Q: The target is the ferric uptake regulation protein from Paraburkholderia: MNIHRTLKRAGLRSTRARVLVLEFFQQHAHDHLSADRVYSLLNEEIRNVSLSTVYRVLNELTDAKLLSGLVFGGGHMAYELNDGARHDHIVCTVCGSIREFFDPEIEARQQAVAEDLDFSVSGRQLVVFGLCAECRDRGAHVKRAIPSSIAR

The starting minibinder is: MLKLSKRVRRALEFFERNFDFEEIIYASPRRLLFAIRDKDGQRYLVQIVEEGDGLFIQLFKLD

Structure prediction before any mutation:
Amino acid sequence: MNIHRTLKRAGLRSTRARVLVLEFFQQHAHDHLSADRVYSLLNEEIRNVSLSTVYRVLNELTDAKLLSGLVFGGGHMAYELNDGARHDHIVCTVCGSIREFFDPEIEARQQAVAEDLDFSVSGRQLVVFGLCAECRDRGAHVKRAIPSSIAR
Amino acid sequence: MLKLSKRVRRALEFFERNFDFEEIIYASPRRLLFAIRDKDGQRYLVQIVEEGDGLFIQLFKLD
Repeated sequence: MNIHRTLKRAGLRSTRARVLVLEFFQQHAHDHLSADRVYSLLNEEIRNVSLSTVYRVLNELTDAKLLSGLVFGGGHMAYELNDGARHDHIVCTVCGSIREFFDPEIEARQQAVAEDLDFSVSGRQLVVFGLCAECRDRGAHVKRAIPSSIAR
Repeated sequence: MLKLSKRVRRALEFFERNFDFEEIIYASPRRLLFAIRDKDGQRYLVQIVEEGDGLFIQLFKLD
């Protein structure tokens, strides 16, 4: 994918920092990374980019819909490439690991419920909380889910 | 004047009252990134994000 064309279509000039961050996420398309983790990984092999610059670019790219900013249990924000594919997330409440999934039957049932209630759907989000196999094998157990805010 | 949502503006006002405000780094209606300094001189980067009905605020130590 041509990063410069992608930035231009989103209304952003191609700065070094924007190119570096967007290219990083294209190479890590299924990763869910905090801003601190992005900062650390970028600075392992590439000339230093300041933490404030990383945060600014993440906000710019997320507002431009090139990234998605995702909030999971515990109030942590992670970023991922917005490649237009729909997917949902399952989160381990013990270790915080995140797995992607997409099931068109689940999406279809959500749409059917909205139609039965005479709603026009403008968005949806699904996050499942549970216990991953690694944590279960160490003897951990499922914690009660923290209630989401309203409307979820 | 910045076009901030009501919730983001209220959160900004909290930081302006309680810290030495330095500069805004990025602003949009639902996102704000700025630098502050506390009483001990410690600098922080503050990110405010409005998502749905929630407001997420993160502070990161600078230097």

A: Each effect described here rests on how a structure prediction rates the interface, so structures and outcomes alike are computed, not measured.

Q: What do Q47M and F56Y, in the binder's third and fourth strands, do together?

A: They are predicted to be damaging. In the template, meaning the best design so far, Q47 lies against target Y55 and hydrogen-bonds to target Y79, while F56 touches target V71. Methionine cannot keep that bond, but the design has no reliable pose, and neither edit can be singled out.

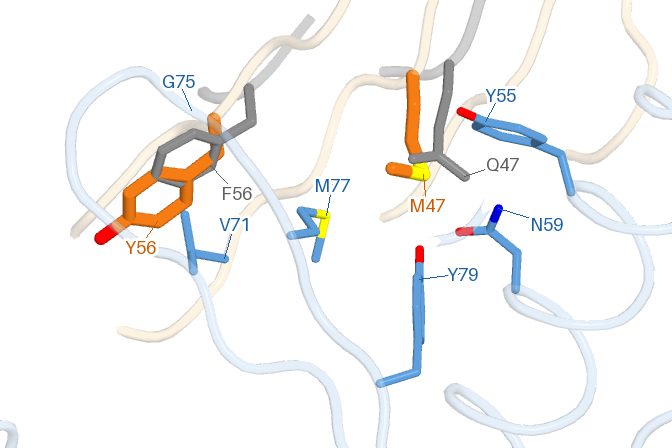
Q47M and F56Y near target Y55, V71 and Y79, with old side chains gray, new ones orange and target residues blue. Each close-up shows one of several predicted models, with close polar atoms joined by dashes; the discussion ignores those that don't recur across predictions.

Q: What about Q47W with the loop edit F60I?

A: This pair is predicted to be deleterious. Both original residues rest on target Y55. Tryptophan may be too bulky there, though the docking becomes too uncertain to tell.

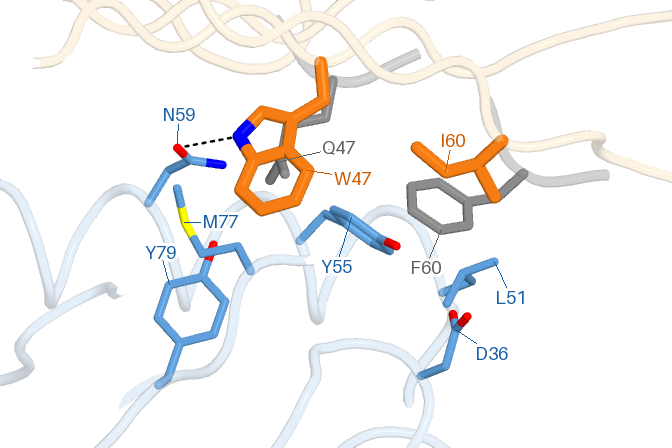
Q47W and F60I beside target L51, Y55, N59 and Y79.

Q: And S28Q, in the first strand?

A: Alone, it is predicted to be damaging. The serine hydrogen-bonds to target D63. The new design cannot be placed with confidence, but glutamine is plausibly too long to make the same bond.

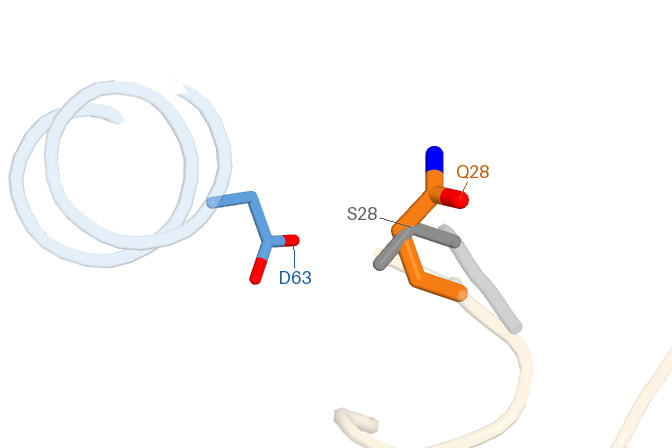
S28Q next to target D63.

Q: How do R31M and L45I, in the second and third strands, fare?

A: They are predicted to be strongly deleterious. R31 forms a salt bridge with target D63, hydrogen-bonds to target N59 and touches target T62, while L45 covers target S52 and Y55. No dependable pose remains. Losing arginine's charge is a likely cause, although isoleucine's different branching may contribute.

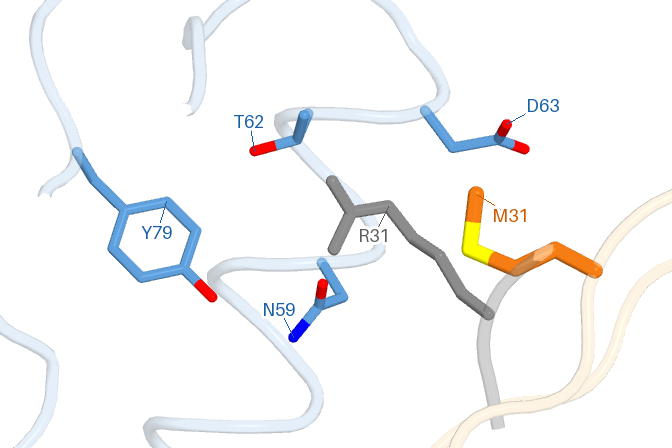
R31M among target N59, T62 and D63.

Q: What does F56N do?

A: The edit is predicted to be damaging. A small polar amide replaces the ring lying on target V71, and the binder's placement becomes uncertain. That patch probably prefers a broad hydrophobic surface.

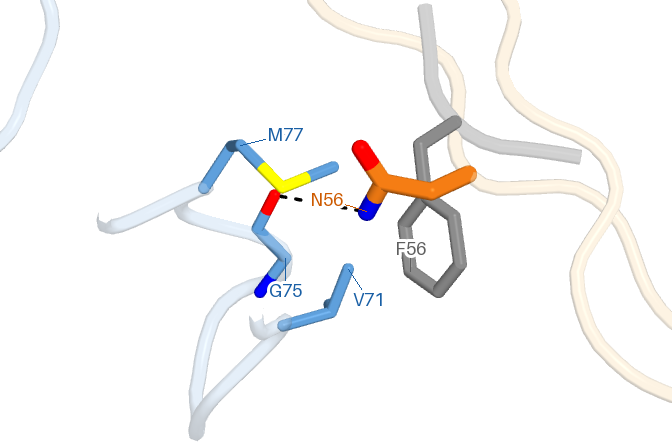
F56N near target V71, G75 and M77.

Q: And Q47N?

A: It is predicted to be beneficial, and this design becomes the template. Asparagine stays against target Y55 but hydrogen-bonds to target N59 instead of Y79. The amide, one carbon shorter, seems to fit this spot better.

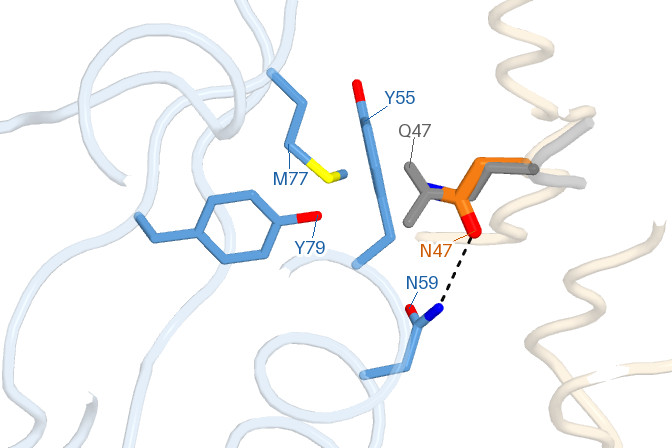
Q47N with target Y55, N59, M77 and Y79.

Q: What follows from R31S and L33E, both in the second strand?

A: Together they are predicted to be severely damaging. Serine gives up the salt bridge to target D63, and glutamate puts a charge where leucine lies on target Y55 and R56. Either could explain the lack of a convincing pose.

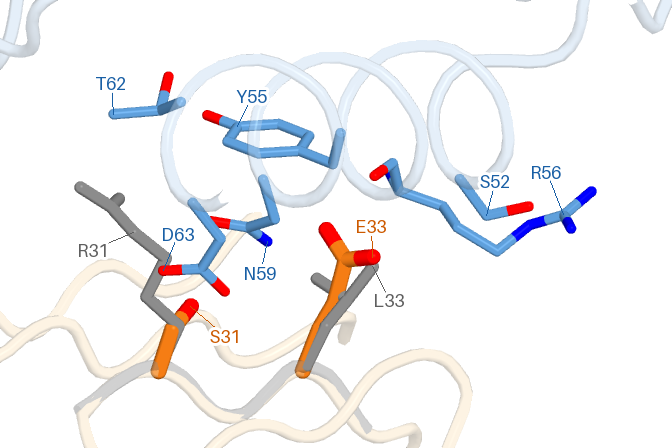
R31S and L33E laid onto the template's pose, near target Y55, R56, N59 and D63.

Q: How about E51P, in the third strand, with F56Q?

A: The combination is predicted to be deleterious. Both positions touch target V71 before and after, so the contacts do not explain it. Proline may disturb the strand, and glutamine lacks the ring's flat surface.

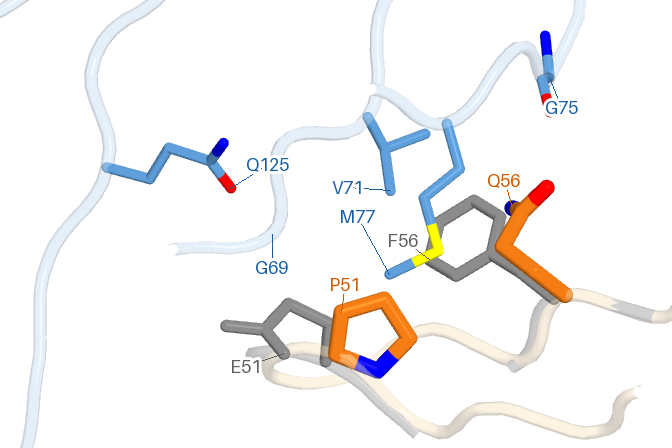
E51P and F56Q around target G69, V71 and M77.

Q: What happens with E51M and the fourth-strand edit Q58E?

A: These are predicted to be advantageous, and both enter the template. M51 keeps the contact with target V71 and adds target M77, a sensible match between hydrophobic side chains. Q58 only grazes the target, whereas E58 sits against target Y55 and hydrogen-bonds to the backbone of target M77. Either edit could supply the gain.

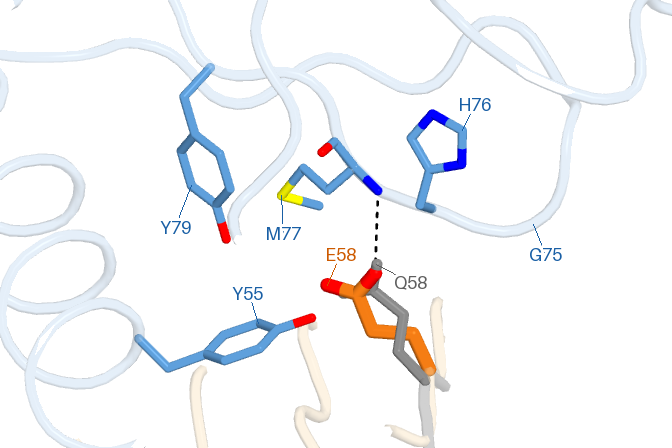
Q58E beside target Y55, H76 and M77.

Q: And L33R with F60Y?

A: The design is predicted to be highly deleterious. L33 covers target Y55 and R56, and in this template F60 rests on target L51. An arginine might repel target R56, but without a trustworthy pose or separate edits, that remains a guess.

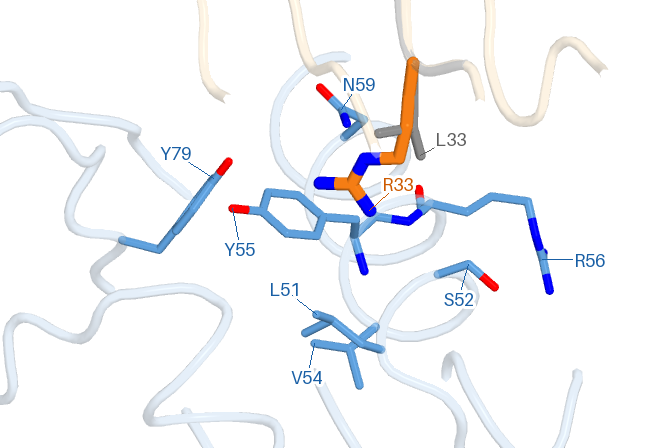
L33R laid onto the template's pose, near target S52, Y55 and R56.

Q: What do F56A and E58H do?

A: They are predicted to be very damaging. F56 now spans target V71, G75, H76 and M77, whereas alanine only brushes the surface. H58 touches target M77 but loses glutamate's backbone bond and its contact with target Y55. Thinner packing probably accounts for some of the drop.

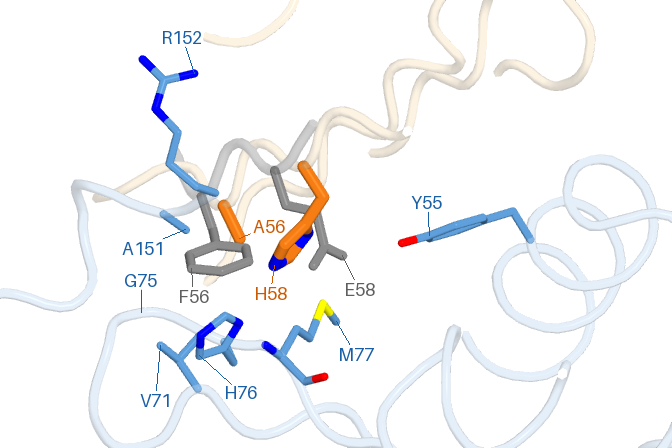
F56A and E58H near target Y55, V71, H76 and M77.

Q: How does N47D with F56L compare?

A: It is predicted to be strongly deleterious, with no reliable docking. Aspartate keeps asparagine's shape but adds a charge and cannot donate a hydrogen bond to target N59. Leucine offers less surface than the ring around target V71. Their effects cannot be separated.

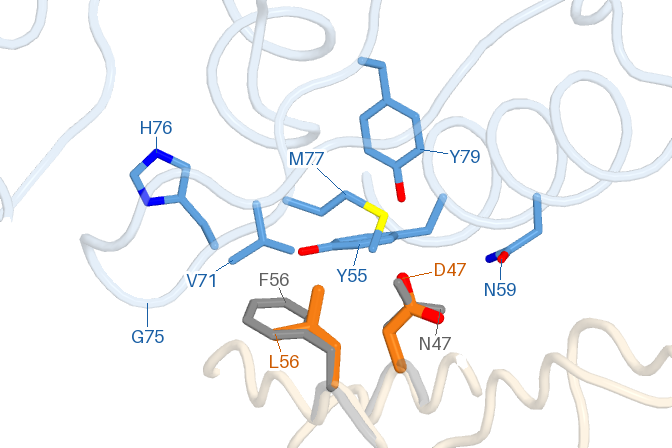
N47D and F56L laid onto the template's pose, near target Y55, N59, V71 and M77.

Q: What about L33Y and L45M?

A: This pair is predicted to be severely damaging. Y33 keeps target Y55 but trades target R56 for S52. M45 merely skims target S52, where leucine covers target L51, S52 and Y55. Binder E58 picks up target H76, apparently too little to compensate. The two leucines seem to fit this helix more snugly.

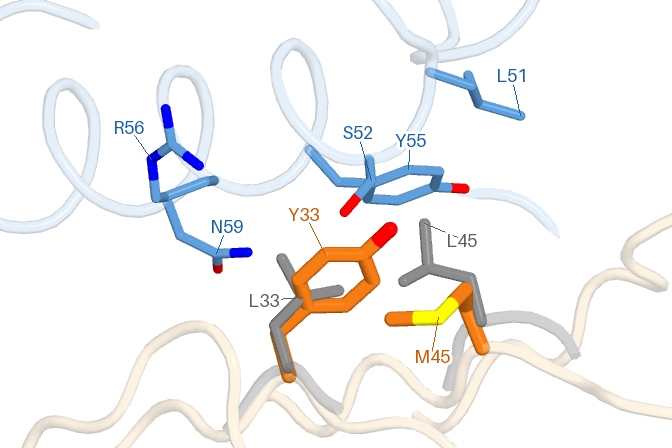
L33Y and L45M against target L51, S52, Y55 and R56.

Q: And Y26H, in the first strand, with F56Q?

A: These edits are predicted to be highly deleterious, leaving the pose unresolved. Y26 stretches across target R56, N59, E60 and D63 and hydrogen-bonds to the last of these. Histidine probably falls short of that reach, but the ring on target V71 is lost too.

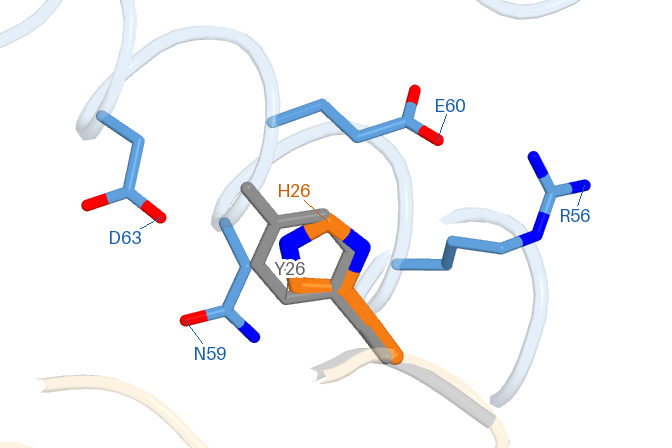
Y26H laid onto the template's pose, by target R56, N59, E60 and D63.

Q: What do M51L and F60L change?

A: They are predicted to be neutral, so the template stands. Binder L51 only grazes target V71 and M77, where methionine packs against them. L60 keeps target L51 and adds target Y55, and binder E58 gains target H76. Small losses and gains may cancel.

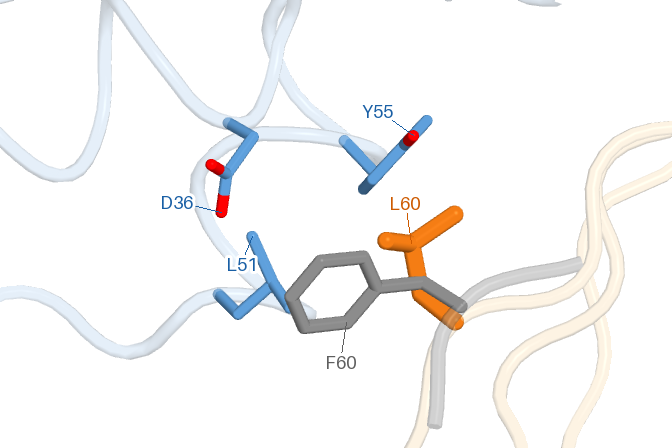
F60L near target D36, L51 and Y55.

Q: How do F56Y and F60P fare?

A: Together they are predicted to be beneficial, and both join the template. Proline lies on target Y55 as well as L51, and may stiffen the loop, while binder M51 gains target G69. Yet Y56 retains only target V71, binder E58 loses target Y55 and its backbone bond, and binder R31 packs less against target D63. The contacts alone do not explain the gain, and neither edit can claim it.

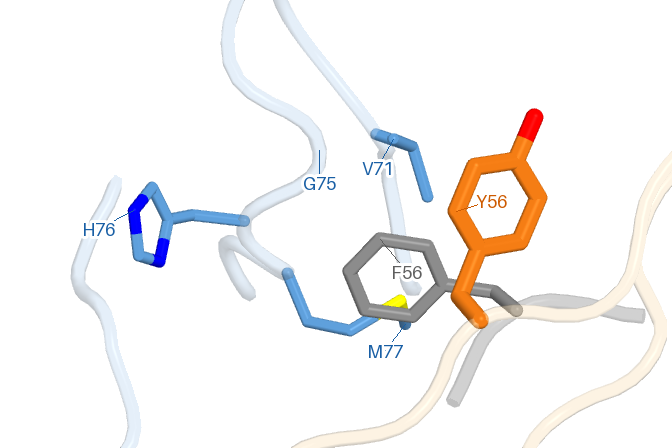
F56Y beside target V71, G75, H76 and M77.

Q: What about F14W, in the binder's helix, with L55V, in its fourth strand?

A: They are predicted to be tolerated, and the template is unchanged. Neither position touches the target consistently before or after, which probably explains the indifference.

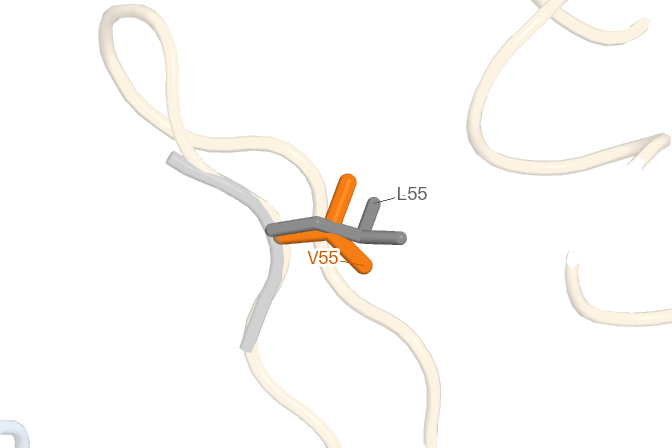
L55V, with no target residue close enough to be drawn.

Q: And P60I with K61Q, both in the loop?

A: The pair is predicted to be neutral and is not carried forward. Isoleucine covers target L51 and Y55 as proline does, so loop stiffness seems dispensable. Q61 drops lysine's faint contact with target L51. Binder Y56 gains target H76 and a bond to the target M77 backbone, while binder L45 and M51 lose some packing.

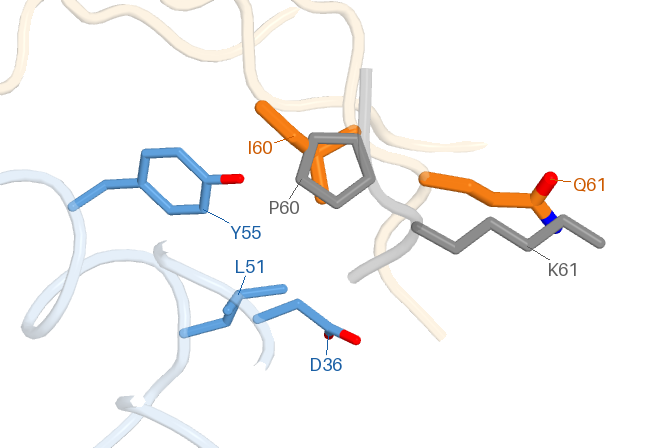
P60I and K61Q near target D36, L51 and Y55.

Q: Which design is best overall?

A: The one carrying Q47N, E51M, F56Y, Q58E and F60P. These edits together are predicted to be strongly advantageous over the start, and the modelled interface is confident.

Its sequence is: MLKLSKRVRRALEFFERNFDFEEIIYASPRRLLFAIRDKDGQRYLVNIVEMGDGLYIELPKLD

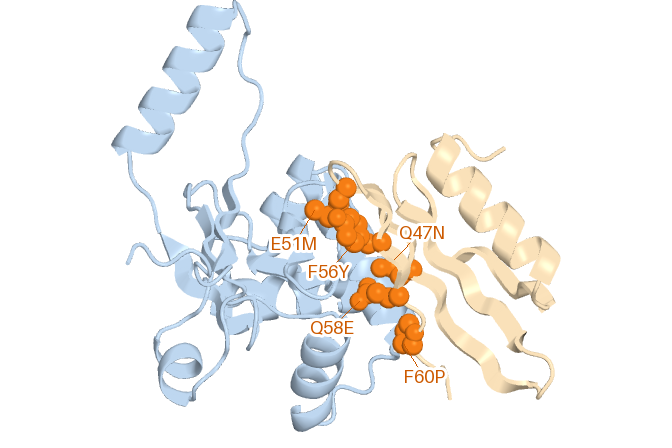
The whole final complex, with the target pale blue, the binder pale orange and side chains that differ from the start as orange spheres.

Q: What does this target want from a binder?

A: The predictions favor polar partners for target N59 and D63: tyrosine at binder position 26, a short serine at 28, a positive arginine at 31 and asparagine at 47. Beside them, binder I25, L33 and L45 cover the helical surface from target L51 to R56, with position 60 accepting proline, isoleucine or leucine in the right company.

On the target's strands, around V71 and M77, the predictions favor hydrophobic cover from binder V49, M51 and an aromatic ring at 56. Binder E58 also touches target M77, though its backbone bond is not retained.

They disfavor lengthening S28 to glutamine and swapping the ring at 56 for asparagine. Replacing Y26, R31, L33 or L45, or putting a bulky or acidic residue at 47, also looks risky, though that evidence comes only from paired edits.